Interviewer: The target is a bacterial phosphorylase, possibly just one domain of it: MSTLIQTILVPQGAEYQAVCRGLGGIADPPRVFATPAGAAIAPYLQSLQAAGSLREGQPILMMGLCGGLIAKLEIGDVVLYGESLDPIAHACDRTLTAKLQALLDVPIVRGVTSDRVISTTHDKRQLAAQFSADVVDMESAAALEILNAIGVSTAVLRVVSDDCHHNIPDLSNAFNAEGSLQPVALAIAMLRQPIAATHLIRSSLHGLRSLQELTNRLFGK

The starting nanobody, numbered sequentially along its chain, is: QVQLVESGGGLVQAGDSLRVSCAGSGFTFSFFYMGWFRQAPGKEREFVASINPDGITYYADSVRGRFTISRDNAESMMYLQMNSLKPEDTAVYYCAATLEGEMSIYKPDGYDYWGQGTQVTVSS

Backbone model:
């Protein structure tokens, strides 16, 4: 795997740290870039291209967590994307994805990119029905649009961190107008919905552990 | 064209304070981890401090408590306030920038852009 993939894009914070922990002790690991979430990933990738880190012939693996939209996807499940929508479909590299599928034996799914966290099971069902989508994240379609335009072979490999059976806390008030996390408001939102918060914490920890193990499986001996 | 330009170096006495600055241009400053490295004559370039896009700071043990890194994303500036300077702080100080993450900030290999350096000399 290390000769096939030299570059990983992963959302900043806990996902980035989990991938880096999974690469621990590996000789000559890939470069790992901690990306912003959401629409900010597009100008971030333009900066990465200008730095010379996005080149034809150097495939990119996007890693991270995603939300499950269909009943068969469980927390901790590993999925490969065939494409991601916003609502325009942006395809992943078919050859790279097929190689990863053969190695991992995981389903190929259809992603959709949302500009917000989808917190209710109702909204997840609506999103699944509207786009015929299996998973949701906040940046994959925007990233694929840029990477495909550059001509870089890209696969998207993610771990389900929340399922479609449980609500997660309404985090709409935990972010300011610039999208930055507000710790006090986040704590209040979690305390107002303690059952949903418990599910989110447990599922996120499970997803991050699976992400770390997945990374080690891909790039370890 | 990406440029990182350091300024504010000079000659000071042990115990003095000095502030060096780094001006960035030609890139979206707010996405980058910014760092300070230093190189004394005959030594390898060593990590001093780094600051992430959101203002979280990282320090080498040799400077923790004496040096303070900061950034102004609106002005595309990074600063290093150096207090209680010692003769062993004498070095060329380099500004650096990377889009990687906090696991890559401690080594020169993790940075894509470098300034030309500014000399800081601390006399006894």
């Amino acid at each position: 795997m290390s000769t096939l993939i030299q570059t990983i894009l992963v959302p900043q914070g806990a996902e980035y740290q989990a991938v880096c922990r999974g690469l621990g002790g590996i000789a000559d690991p890939p470069r790992v870039f901690a990306t912003p979430a959401g629409a900010a990933i597009a100008p971030y990738l333009q900066s990465l291209q200008a730095a010379g880190s996005l080149r034809e012939g150097q495939p990119i693996l996007m890693m991270g967590l995603c939300g499950g939209l269909i009943a068969k996807l469980e927390i901790g499940d590993v999925v490969l994307y065939g494409e991601s929508l916003d609502p325009i479909a942006h395809a992943c590299d078919r050859t790279l994805t097929a190689k990863l599928q053969a190695l991992l034996d995981v389903p190929i799914v259809r992603g959709v990119t949302s500009d917000r966290v989808i917190s209710t099971t109702h909204d997840k069902r609506q999103l699944a029905a509207q786009f015929s989508a299996d998973v949701v994240d906040m940046e994959s379609a925007a990233a694929l649009e840029i990477l495909n335009a550059i001509g870089v072979s890209t696969a998207v490999l993610r771990v389900v961190s929340d399922d479609c059976h449980h609500n997660i806390p309404d985090l709409s008030n935990a972010f300011n107008a610039e999208g930055s996390l507000q710790p006090v408001a986040l704590a209040i939102a979690m305390l107002r919905q303690p059952i949903a918060a418990t599910h989110l914490i447990r599922s996120s920890l499970h997803g991050l552990r699976s992400l770390q193990e997945l990374t080690n499986r891909l790039f370890g001996k | 064209q990406v440029q990182l330009v350091e300024s504010g170096g000079g000659l000071v006495q042990a115990g003095d304070s000095l502030r060096v600055s780094c001006a960035g241009s030609g890139f979206t400053f707010s996405f980058f981890y910014m760092g300070w490295f230093r190189q004394a004559p005959g030594k390898e370039r060593e990590f001093v401090a780094s600051i992430n896009p959101d203002g979280i700071t990282y320090y080498a043990d040799s400077v923790r408590g004496r040096f303070t890194i900061s950034r102004d994303n609106a002005e595309s500036m990074m600063y290093l306030q150096m207090n209680s300077l010692k003769p062993e702080d004498t070095a060329v100080y380099y500004c650096a920038a990377t889009l990687e993450g906090e696991m890559s900030i401690y080594k020169p290999d993790g940075y894509d852009y470098w300034g030309q350096g500014t000399q800081v000399t601390v006399s006894s």

Designer: All the structures and binding outcomes here are computed predictions, not measurements.

Interviewer: The first round pairs F31R with L99F. The binder's Phe31, in CDR1, rests on target Pro43 and Tyr44. Its Leu99, in CDR3, sits against target Phe33, Tyr44, Ser47 and Leu48, with a backbone hydrogen bond to Tyr44. What happens?

Designer: The modelled interaction gets much weaker, with no reliable pose. Charge or extra bulk may suit this largely hydrophobic patch poorly, but either mutation could be responsible.

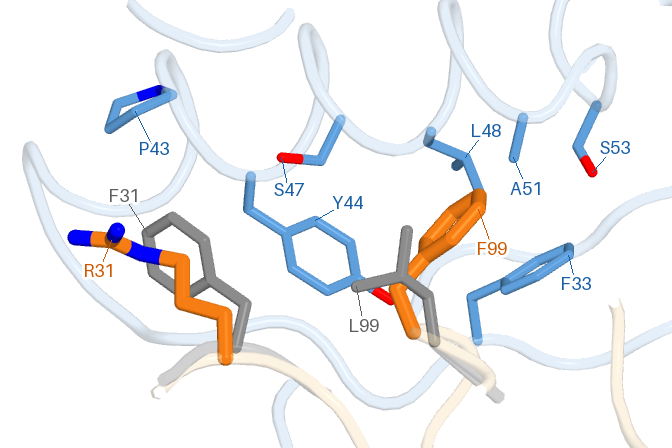
F31R and L99F overlaid on the earlier pose near target Phe33, Pro43 and Tyr44, with old side chains gray, new ones orange and target residues blue. Only one of the repeated predictions is pictured each time, with dashes for its possible hydrogen bonds; only those that persist from model to model count as bonds in the text.

Interviewer: Next come I56T and S104V. Binder Ile56, in CDR2, has no lasting contact, and Ser104, in CDR3, grazes target Tyr16.

Designer: Together they are predicted to boost binding, so this becomes the template. Neither position changes its contacts, but binder Glu100 gains a backbone-to-backbone hydrogen bond with target Ala34, while binder Phe32 eases off target Ser47. Perhaps CDR3 settles differently.

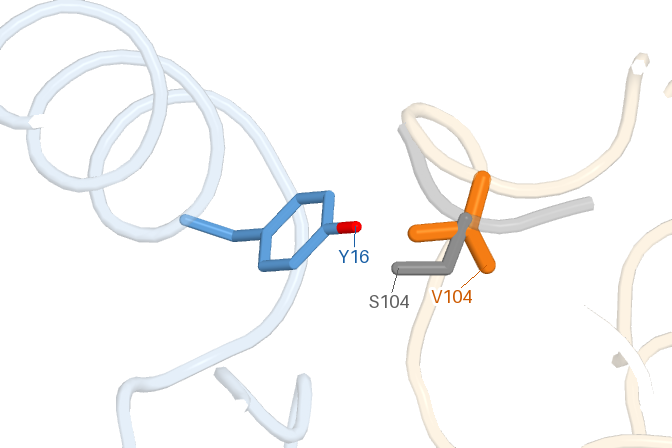
S104V beside target Tyr16.

Interviewer: What about F31Y with Y33I? Binder Phe31 still lies on target Pro43 and Tyr44, while binder Tyr33 skims target Gln12 and Ala34.

Designer: Predicted binding falls sharply, and the placement becomes uncertain. The added hydroxyl may be hard to accommodate, or the binder's Tyr33 ring may support its loops.

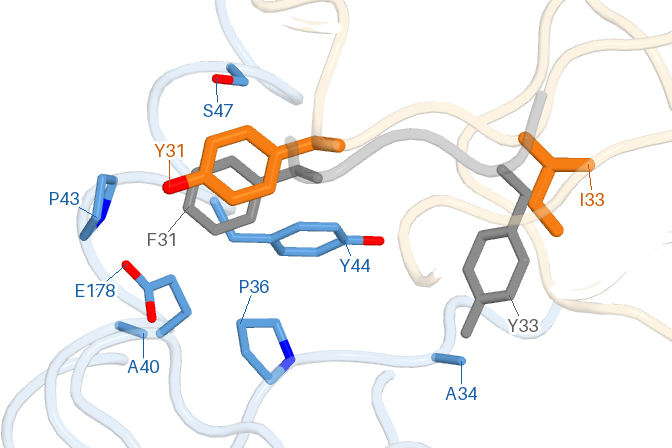
F31Y and Y33I near target Ala34, Pro43 and Tyr44.

Interviewer: And F31T with D54P? That replaces the same phenylalanine, plus a CDR2 aspartate with no regular target contact.

Designer: The modelled interaction gets stronger, and both mutations join the template. Binder Thr31 keeps the packing on target Pro43 and Tyr44 and adds a hydrogen bond to Ser47. Binder Met103 now also touches target Gln17, though binder Tyr113 loses its hydrogen bond to target Ala51's backbone. A compact hydroxyl-bearing residue seems to fit here, but Pro54, still making no lasting contact, could help by stiffening its loop.

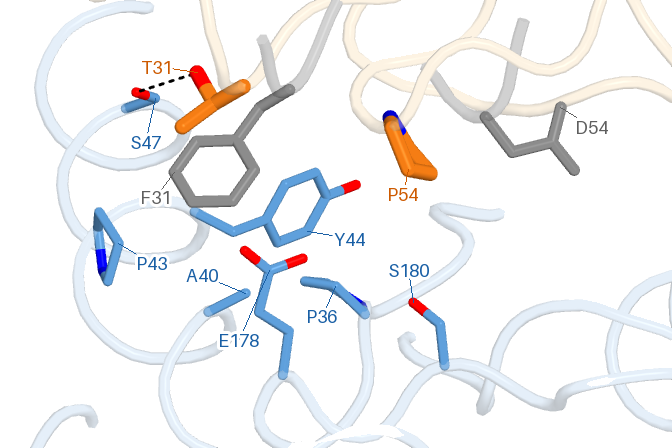
F31T and D54P with target Pro43, Tyr44 and Ser47.

Interviewer: Now E100K alone. Binder Glu100 lies against target Arg31 and Phe33 and forms a salt bridge with that arginine.

Designer: This is predicted to diminish binding greatly, leaving no dependable pose. Lysine puts a positive charge beside the target's arginine, probably turning attraction into repulsion.

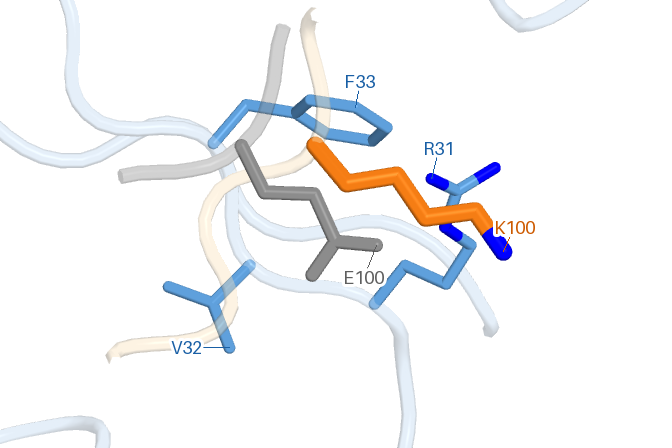
E100K overlaid on the earlier pose by target Arg31, Val32 and Phe33.

Interviewer: Binder Asp112, in CDR3, also forms a salt bridge with target Arg31. What does D112S do?

Designer: The modelled interaction gets far weaker. Ser112 only brushes the arginine, and binder Glu100 stops packing against it too. The two acids may hold that side chain in place together.

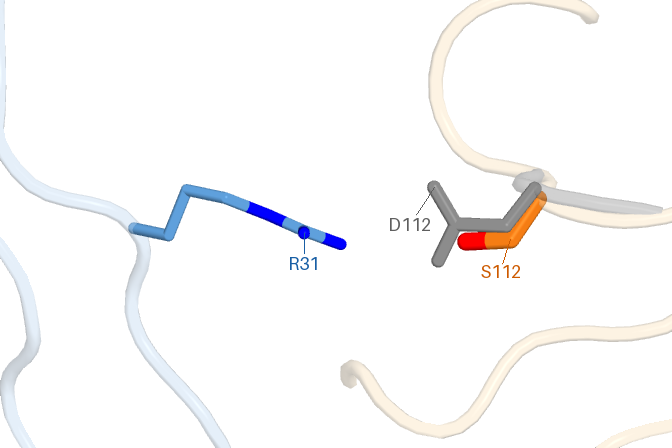
D112S next to target Arg31.

Interviewer: How does E100R fare, replacing the glutamate that meets target Arg31 and Phe33?

Designer: Predicted binding drops steeply. Binder Arg100 still lies on target Phe33, but the salt bridge and packing with Arg31 are gone. As with lysine, the charge is the likely problem.

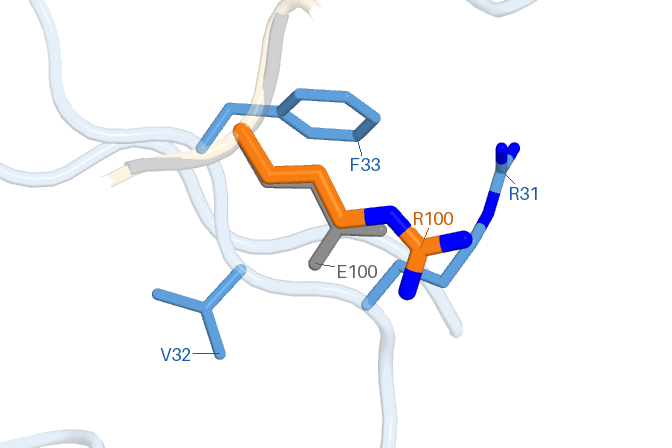
E100R alongside target Arg31, Val32 and Phe33.

Interviewer: Over in CDR1, binder Thr28 makes only glancing contact with target Ser47. What comes of T28I?

Designer: It is predicted to boost binding and is carried into the template. Ile28 packs against target Gln46, so the larger, nonpolar side chain probably covers more of that helix.

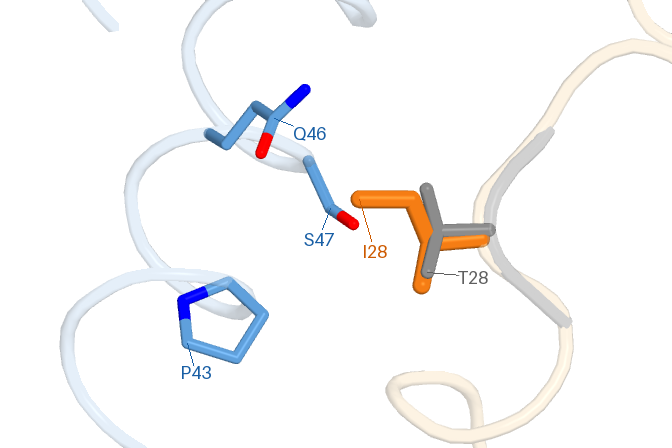
T28I near target Pro43, Gln46 and Ser47.

Interviewer: Then L99G with V104I. Binder Leu99 nestles among target Phe33, Tyr44, Ser47 and Leu48, while binder Val104 just reaches target Tyr16.

Designer: The modelled interaction gets much weaker, and no convincing pose emerges. Glycine removes a well-packed side chain and loosens the loop, making it the likelier cause, though V104I isn't tested separately.

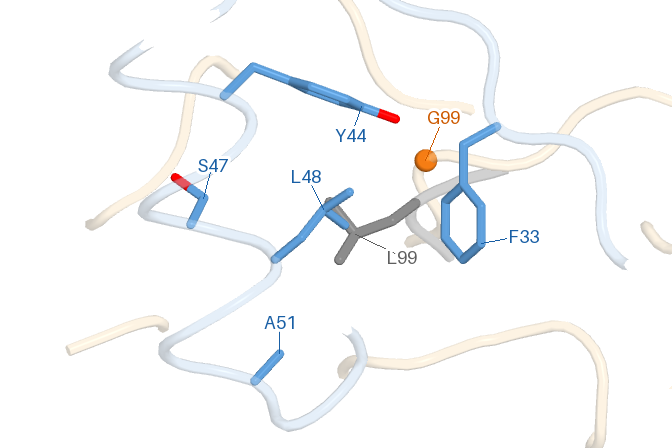
L99G among target Phe33, Tyr44, Ser47 and Leu48.

Interviewer: What of E100S with Y113W? Binder Glu100 has its contacts with target Arg31, Phe33 and Ala34, and binder Tyr113, in CDR3, lightly touches target Ala51.

Designer: The pair is predicted to diminish binding substantially. Ser100 hydrogen-bonds to target Arg31 and keeps the backbone bond to Ala34, while Trp113 packs on Ala51. But the salt bridge and the packing at binder position 100 disappear. A neutral hydrogen bond seems a poor substitute, although tryptophan may share the blame.

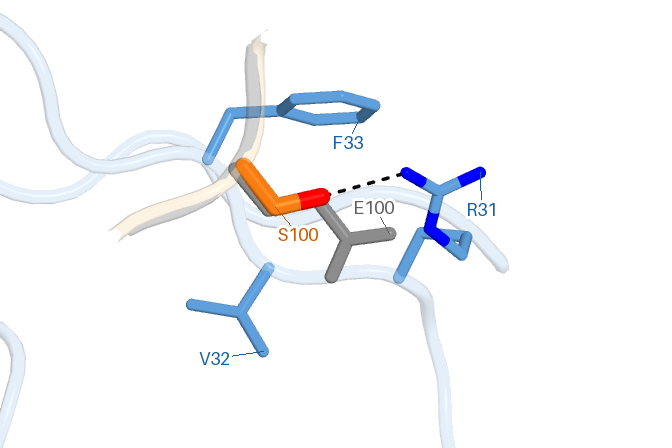
E100S facing target Arg31, Val32 and Phe33.

Interviewer: Binder Phe32, in CDR1, now only skims target Ser47. Does F32Y change anything?

Designer: Predicted binding stays about level, and the template keeps phenylalanine. Tyr32 brushes target Ser47 and Ala51, with its hydroxyl apparently finding no steady partner.

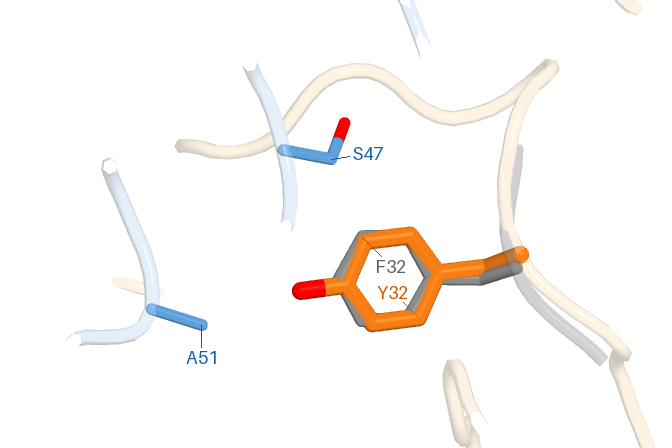
F32Y by target Ser47 and Ala51.

Interviewer: Next are I28M and T98V. Binder Ile28 leans on target Gln46, and Thr98, in CDR3, has no consistent target contact.

Designer: The modelled interaction gets far weaker, without a trustworthy pose. Flexible methionine might pack less well, or the threonine's hydroxyl might help shape CDR3. The contacts don't explain so large a loss.

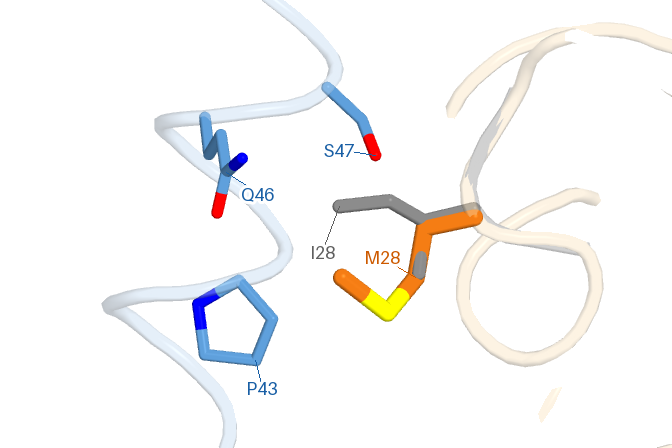
I28M overlaid on the earlier pose near target Pro43, Gln46 and Ser47.

Interviewer: And G101D? Binder Gly101 hydrogen-bonds through its backbone to target Tyr16.

Designer: Expected binding falls heavily, and the nanobody has no clear placement. The loop may need glycine's backbone freedom here, or there may be no room for aspartate.

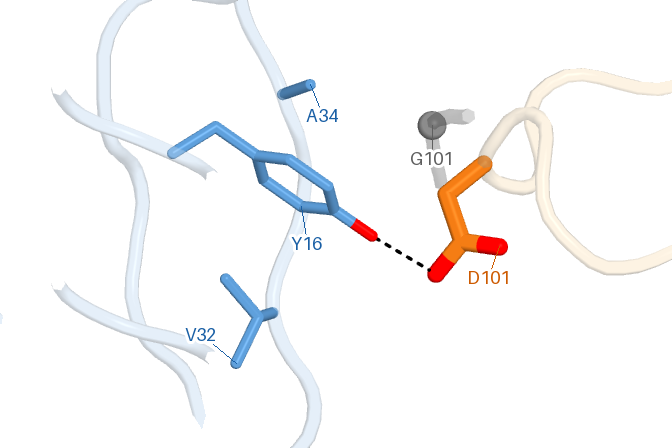
G101D with target Tyr16, Val32 and Ala34.

Interviewer: Consider F32L with D112Y. Binder Phe32 grazes target Ser47, and binder Asp112 pairs with target Arg31.

Designer: They are predicted to diminish binding severely, and the pose becomes unreliable. Tyrosine cannot form the salt bridge, which fits the D112S result, though losing the binder's Phe32 ring may also matter.

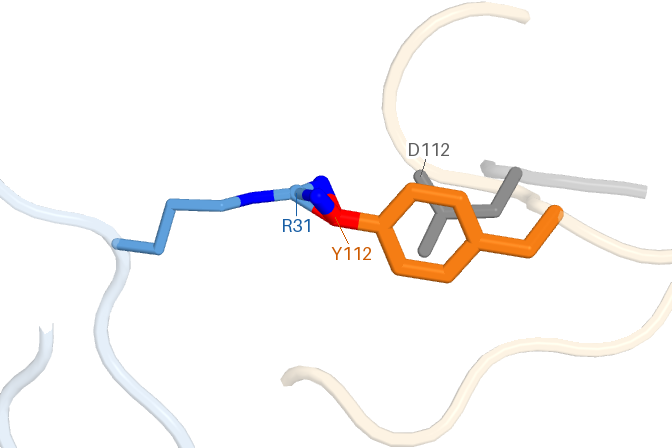
D112Y beside target Arg31.

Interviewer: What about Y113E, where the binder's tyrosine makes slight contact with target Ala51?

Designer: The modelled interaction is essentially unchanged, so the template stands. Glu113 makes no lasting contact, suggesting the tyrosine contributes little by this point.

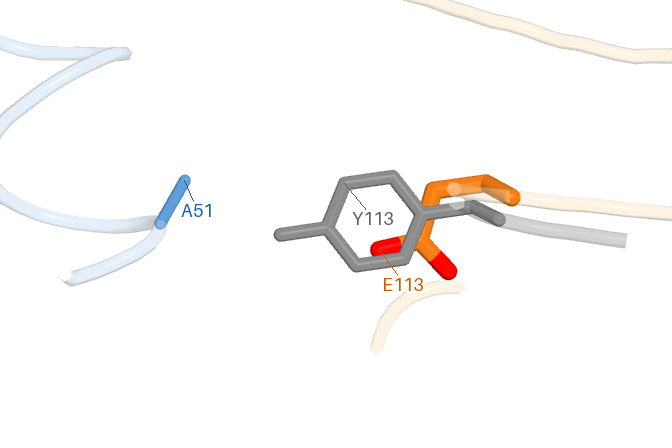
Y113E near target Ala51.

Interviewer: Which design comes out best overall?

Designer: The template carrying T28I, F31T, D54P, I56T and S104V. Its predicted binding is far stronger than the starting nanobody's, and its interface is modelled with confidence: QVQLVESGGGLVQAGDSLRVSCAGSGFIFSTFYMGWFRQAPGKEREFVASINPPGTTYYADSVRGRFTISRDNAESMMYLQMNSLKPEDTAVYYCAATLEGEMVIYKPDGYDYWGQGTQVTVSS

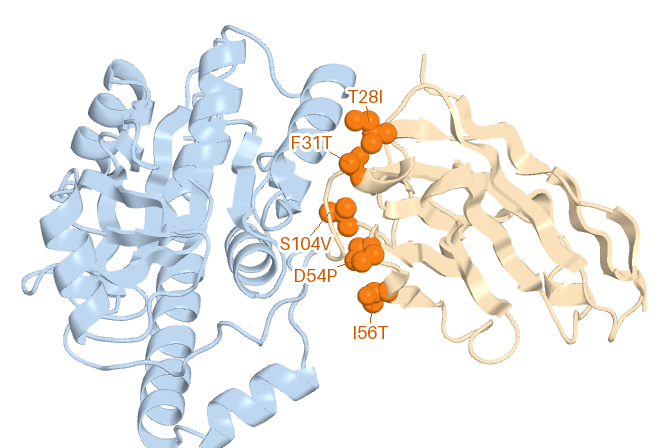
The whole final complex, target pale blue and binder pale orange, with side chains that differ from the start as orange spheres.

Interviewer: So what does this target want from a binder?

Designer: The predictions favor acidic residues at binder positions 100 and 112, both paired with target Arg31, and leucine at 99 against target Phe33, Tyr44, Ser47 and Leu48. Glycine at 101 appears important, in a stretch where binder Gly101, Glu102 and Met103 hold the target helix bearing Tyr16, Gln17 and Cys20. The last two of those binder residues are never varied.

In CDR1, they favor isoleucine at 28 against target Gln46. Threonine at 31 also looks suitable, packing on target Pro43 and Tyr44 and hydrogen-bonding to Ser47, though its gain is shared with D54P. Binder positions 32 and 113 tolerate tyrosine and glutamate respectively, with no predicted benefit.

Above all, the predictions argue against neutralizing or reversing the charges facing target Arg31, or putting aspartate at binder position 101. Less certainly, since those mutations come in pairs, they discourage enlarging or removing the binder's Leu99 side chain and placing arginine or tyrosine at its position 31.